# A nanobody against mannose-6-phosphate isomerase

The target is an archaeal mannose-6-phosphate isomerase, or possibly one domain of it.

Target sequence: MISIFDLKEKMNEVKGKHCSPIDIALVNDQVVRMSYIDGEFHWHKHTDQDELFYILKGKLVIQLKNQQDLTLSEGQIAVIPKGLEHCPKSVEPTYVLLFEPLSLKTRGD

Starting nanobody, numbered sequentially along the chain: QVQLVETGGGLVQPGGSLRLSCTASGFTIRTKSMTWYRQAPGKQRELVAVILTEGGQKNYTDSVRGRFTISRDNTKNMVYLQMNSLKPEDTAVYYCNVLRDDSWGQGTQVTVSS

This is the structural model for those sequences.
Amino acid sequence: MISIFDLKEKMNEVKGKHCSPIDIALVNDQVVRMSYIDGEFHWHKHTDQDELFYILKGKLVIQLKNQQDLTLSEGQIAVIPKGLEHCPKSVEPTYVLLFEPLSLKTRGD
Amino acid sequence: QVQLVETGGGLVQPGGSLRLSCTASGFTIRTKSMTWYRQAPGKQRELVAVILTEGGQKNYTDSVRGRFTISRDNTKNMVYLQMNSLKPEDTAVYYCNVLRDDSWGQGTQVTVSS
């Protein structure tokens, strides 16, 4: 059975729950997640996993260690490579889709 | 107190079947994606199966696909792993967990040997 997932419903589910992502769908050993961000997370890294960010609504700054920050607007995608320390932040309610391995720990390793 | 307890392991011959159970207490699994992992001696713990929240989408590592079935009963706060056509390489300690959680229970030993 092929399931259809409504992102608007998922956005309502995560609204107000800063950096507390939910799992939406599986693609092989990867997961599509949604996170609500309104403020700053903490600096962390994913030693063995790349992580894709897609801005569904709002604006996200991904602070990068020893590099220029990335600013992502609605509709933009970036992949944070494994091992790179980063800290996402936003100054407005921002909804992010994440695509990443199931083993990835949200708070870092 | 949050706790996950795995049961149902044992010794079985190749080709046999076992059903593992995972009982959760101190929290509800209804809104959680749940997993089974296994760890053979001298090897890293590996993902075996995952079941997402109420939507029920499931996935398996390739070596168990078609032989193992993960399921959940949110009313009983339990997760299951039906293991059919068992092979010696399935021998491991099996662990249930919330997806991406670091806290592991004691697990349940599955031994497949002739």

Every structure and outcome here is a computer prediction, with nothing measured in a lab.

## CDR3 and CDR2

What happens when the nanobody's CDR3 changes from R to Q at position 100? Predicted binding is improved. R100 forms a salt bridge with target D23 and packs against target R33 and L104, but sits close to R33's like charge. Q100 instead lies against target K105 and hydrogen-bonds to K105 and T106. Less repulsion and the new hydrogen bonds probably outweigh the lost salt bridge. This variant becomes the incumbent, the design that later changes are made on and compared with.

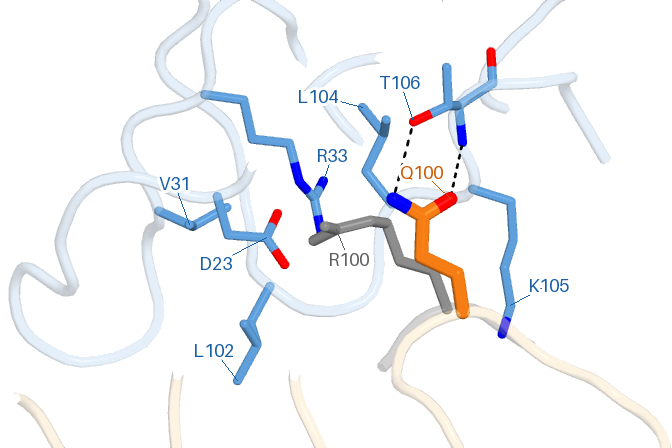
R to Q at position 100 near target D23, R33, K105 and T106, with the old side chain gray, the new one orange and target residues blue. Here and below, any dashes link polar atoms that lie close in one sampled model; a bond that most other predictions lack is treated as absent in the text.

How does L to W at position 52, in CDR2, compare? It is predicted to bind far more weakly. L52 rests on target A25 and L26, in a strand, whereas the variant cannot be placed with confidence. The large indole may not fit against this surface. The incumbent keeps L52.

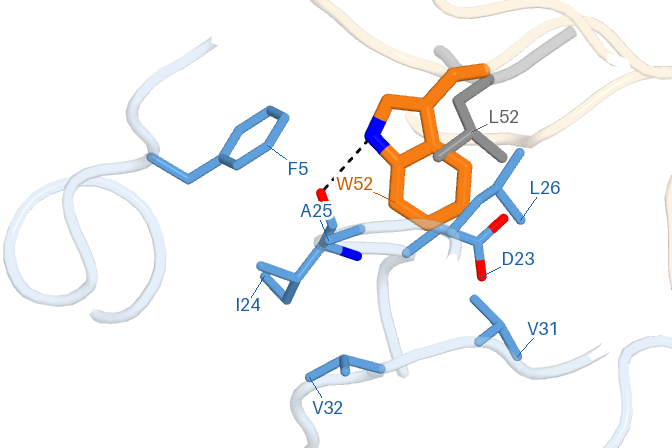
L to W at position 52, beside target D23, A25 and L26.

What does K to F at position 58, also in CDR2, do? It is predicted to strengthen binding and is carried forward. Both side chains only graze target L26, so their own contacts do not explain the gain. Nearby, the backbone of binder G55 gains a hydrogen bond to target S3, and binder Q57 trades packing on target L26 for packing on F5. The loop may be settling differently.

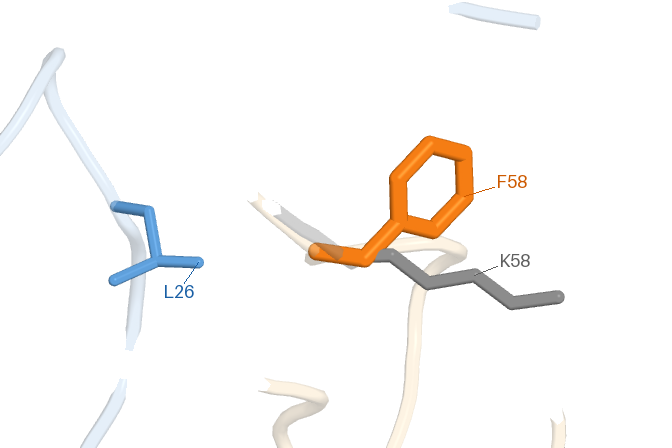
K to F at position 58, with target L26.

Suppose CDR2 takes V to I at position 50, L to F at 52, G to R at 55 and F to I at 58. What follows? Predicted binding is sharply reduced, and the incumbent stays. In it, V50 touches target L26 and L102, L52 covers target D23, A25 and L26, G55 bonds to target S3, and F58 skims target L26. The variant yields no reliable complex, and the loss cannot be assigned to any one change.

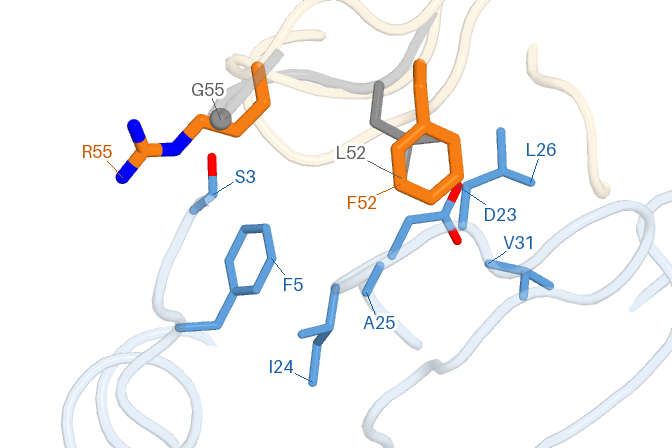
L to F at position 52 and G to R at 55, near target S3, F5, A25 and L26.

What about Q to I at position 57 and N to H at 59 in CDR2, with L to K at 99 and D to W at 102 in CDR3? Predicted binding is much weaker, so none is kept. Binder Q57 and N59 hydrogen-bond to the target backbone at L26 and N28, binder L99 packs against target L102, and binder D102 pairs with target K105. The variant's placement is uncertain. Removing polar partners while putting a charge at a hydrophobic contact could be costly, but this round cannot separate the effects.

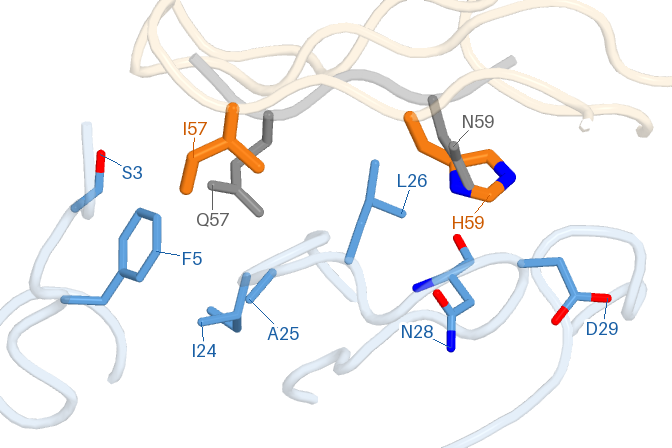
Q to I at position 57 and N to H at 59, near target F5, L26 and N28.

## CDR2 beside target N28 and D29

How does the design respond to N to F at position 59? It is predicted to bind more tightly and becomes the incumbent. N59's hydrogen bond to the backbone of target N28 gives way to a ring lying against target N28, D29 and L102, while binder V50 loses touch with target L26. Broad packing across these loops seems to be worth more than the hydrogen bond.

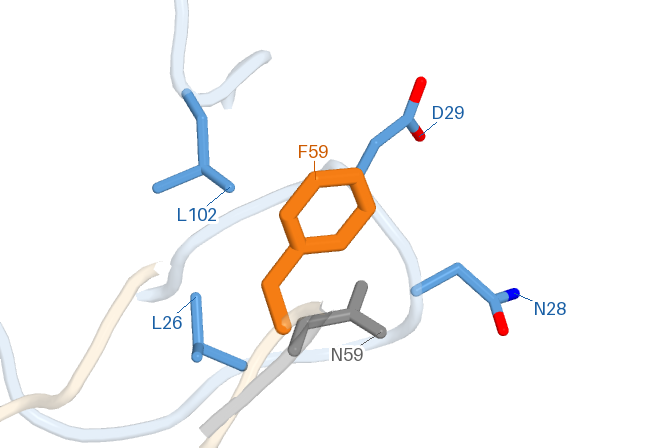
N to F at position 59, with target N28, D29 and L102.

And F to V at position 59? Predicted binding is greatly reduced. V59 touches target L26 and L102 but no longer reaches N28 or D29. Being hydrophobic is apparently not enough, since the short, branched side chain cannot cover what the ring does. F59 stays.

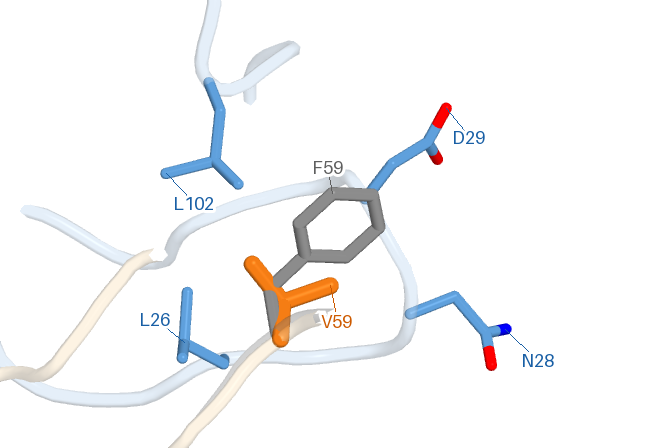
F to V at position 59, with target L26, N28, D29 and L102.

## Across the CDR loops

What comes of S to R at position 33, L to G at 52, F to L at 59 and D to F at 102? The set is predicted to weaken binding greatly and is dropped. It removes the CDR1 serine that hydrogen-bonds to target D23, the leucine on the target strand, the ring beside target N28 and the acid paired with target K105. No dependable binding position emerges, and any of these losses could contribute.

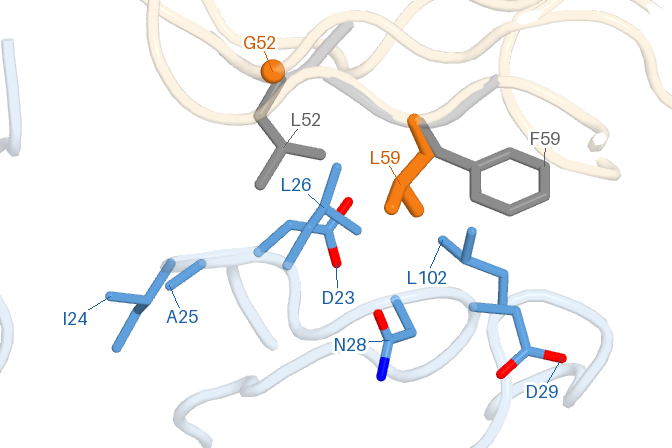
L to G at position 52 and F to L at 59 near target A25, L26 and N28, with the variant laid onto the earlier design's pose.

Where do L to I at position 52, G to R at 55, F to M at 59 and L to Y at 99 lead? Predicted binding is far weaker, and the incumbent stands. These positions meet the target's strand around A25, its S3, and its loops at N28 and L102. The variant has no trustworthy placement to show which contact suffers. Even the mild-looking isoleucine cannot be judged separately.

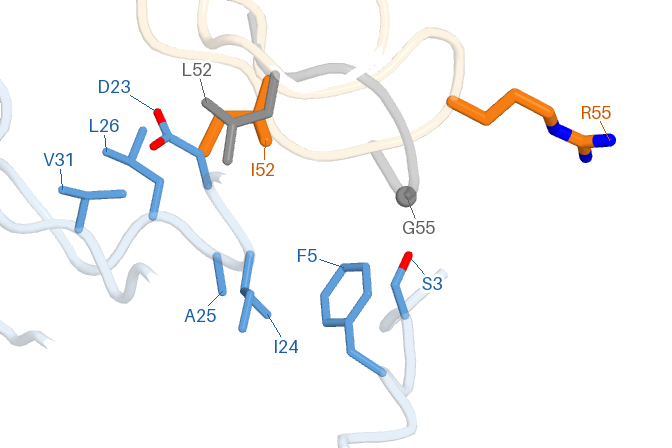
L to I at position 52 and G to R at 55, near target S3, D23, A25 and L26.

## The tip of CDR2

What is the effect of G to N at position 56? Predicted binding is essentially unchanged. G56 only brushes target S3, N56 makes no lasting contact, and binder Q57 loses its packing on target A25. The position seems peripheral, and the incumbent keeps glycine in this round.

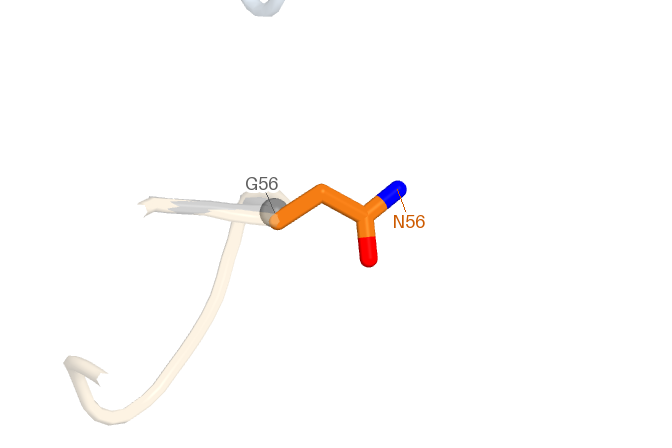
G to N at position 56, with no target residue close enough to be drawn.

How does the nanobody fare with E to T at position 54, G to R at 55, G to N at 56 and F to Y at 59? Predicted binding is stronger, and all four are carried forward. E54's salt bridge with target K10 is replaced by T54 packing against target F5 and I24 and hydrogen-bonding to the I24 backbone. R55 keeps the backbone bond to target S3, N56 grazes target M1 and S3, and Y59 covers the same residues as F59.

The threonine's new contacts offer a plausible explanation, but it is never tested alone. R55 also appears in two earlier, much lower-ranked sets, a reminder that a group's outcome is no verdict on each member.

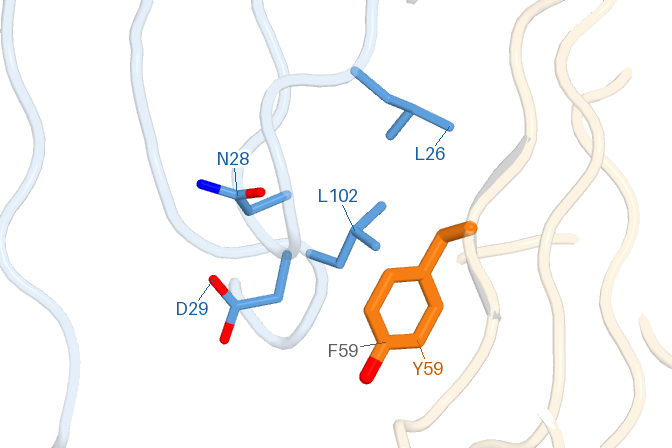
F to Y at position 59, with target N28, D29 and L102.

## Around target L102 and the L26 strand

What does L to N at position 99 do in CDR3? It is predicted to weaken binding severely. L99 packs against target L102, while the small, polar N99 barely reaches target L102 and R33. Binder T54 and Q57 also lose their packing on target I24 and A25, suggesting that this leucine helps seat the wider interface. L99 is retained.

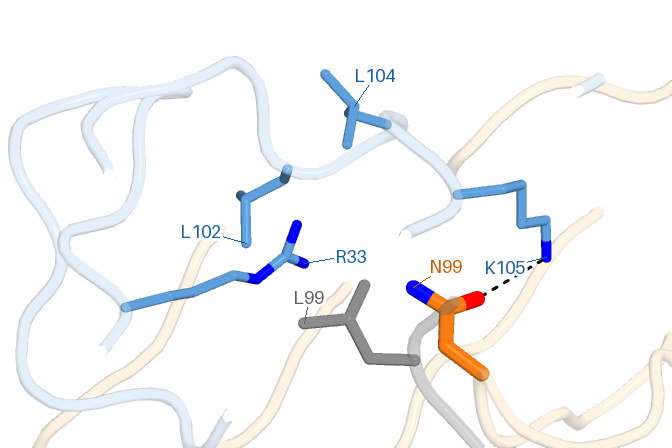
L to N at position 99 near target R33 and L102, with the old binder laid onto the new pose.

What if F to Y at position 58 and Y to L at 59 are combined with Q to R at 100 and D to E at 102? This variant is predicted to bind much more weakly and is set aside. Y58 still skims target L26, E102 keeps the salt bridge to target K105, and binder N56 gains a hydrogen bond to target S3. However, L59 makes only glancing contacts. R100 regains target D23 and bonds to the target backbone at L102 and L104, but gives up T106 and again approaches R33. Earlier single changes make positions 59 and 100 the likeliest causes, though neither is isolated here.

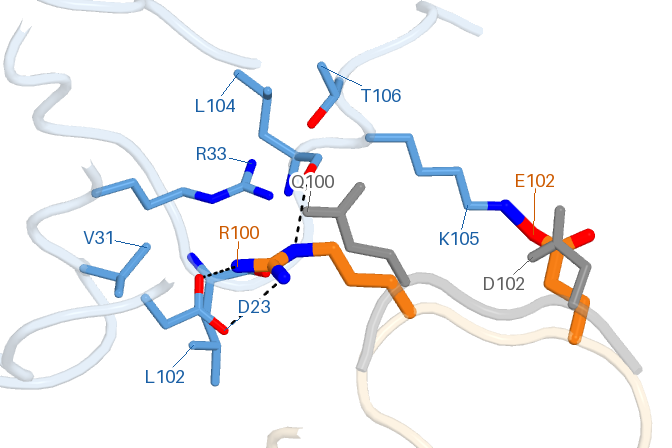
Q to R at position 100 and D to E at 102, near target D23, R33, K105 and T106.

How does L to Y at position 52 turn out? Predicted binding is heavily reduced, so L52 remains. The leucine fits against target D23, A25 and L26, while the tyrosine variant finds no convincing placement. Taken with the tryptophan result, this suggests too little room for a large ring.

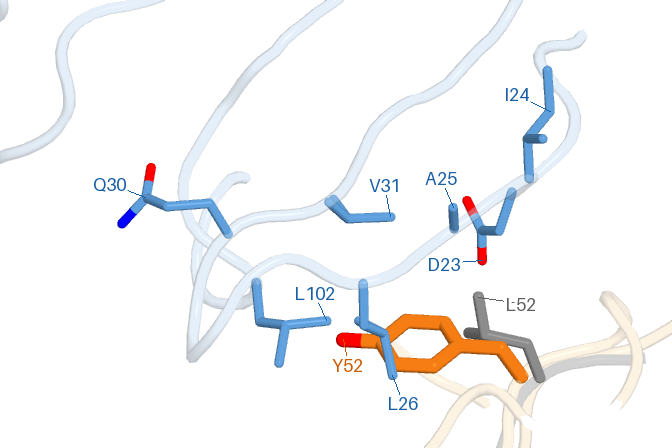
L to Y at position 52 near target D23, A25 and L26, with the variant laid onto the earlier design's pose.

What follows from V to L at position 50 in CDR2? Predicted binding is weaker. V50 touches target L102, and L50 reaches target L26 as well, but binder L99 loses its hold on target L102. The longer side chain may displace a more valuable contact. The incumbent keeps V50.

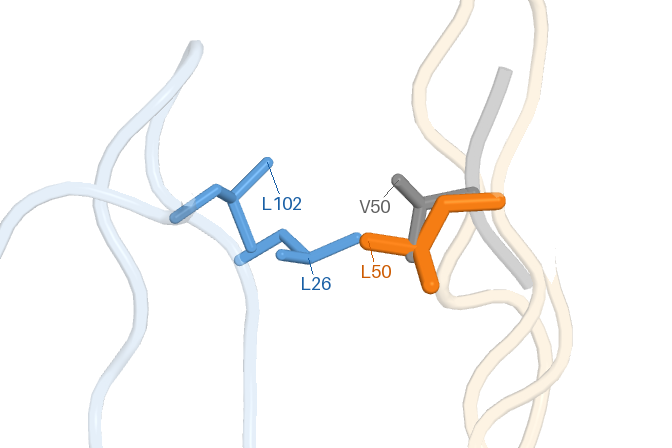
V to L at position 50, with target L26 and L102.

How does Q to K at position 100 compare? Predicted binding is much weaker, and Q100 stays. K100 still hydrogen-bonds to target T106, but loses the contacts with target K105 and the T106 backbone and lies against target R33. As with arginine, placing a positive charge beside R33 is the probable difficulty.

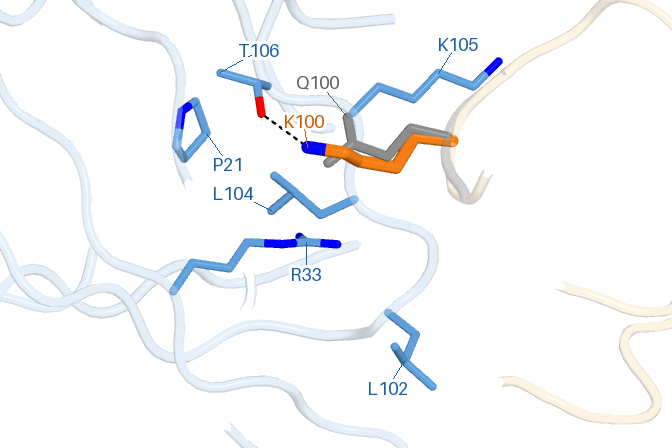
Q to K at position 100, near target R33, K105 and T106.

## The interface as a whole

The best design is the incumbent from round 11. It is predicted to bind far more tightly than the starting nanobody, with a confidently modelled interface, and carries the new residues T54, R55, N56, F58, Y59 and Q100.

Its sequence: QVQLVETGGGLVQPGGSLRLSCTASGFTIRTKSMTWYRQAPGKQRELVAVILTTRNQFYYTDSVRGRFTISRDNTKNMVYLQMNSLKPEDTAVYYCNVLQDDSWGQGTQVTVSS

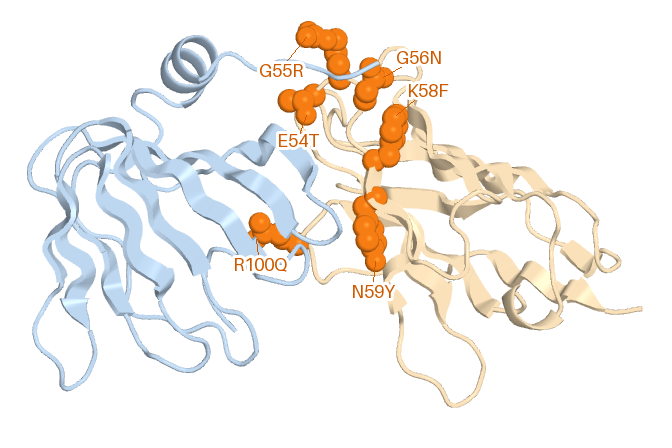
The whole final complex, with the target pale blue, the binder pale orange and the side chains that differ from the start as orange spheres.

Along the target's strand from D23 to L26, the predictions favor leucine at binder position 52, flanked by hydrogen bonds from binder S33, T54 and Q57. Around target L102 they favor nonpolar packing from binder V50, L99 and framework L47, with an aromatic ring at 59 extending over target N28 and D29. Near target K105 and T106 they favor neutral, hydrogen-bonding glutamine at 100, alongside the salt bridge from binder D102. Phenylalanine at 58 appears to help indirectly. The roles of binder S33, L47, T54, Q57 and D102 rest on modelled contacts, as none is changed alone.

The predictions argue against large rings at binder position 52, lengthening valine to leucine at 50, a short branched residue at 59, a small polar one at 99, and a positive charge at 100 beside target R33.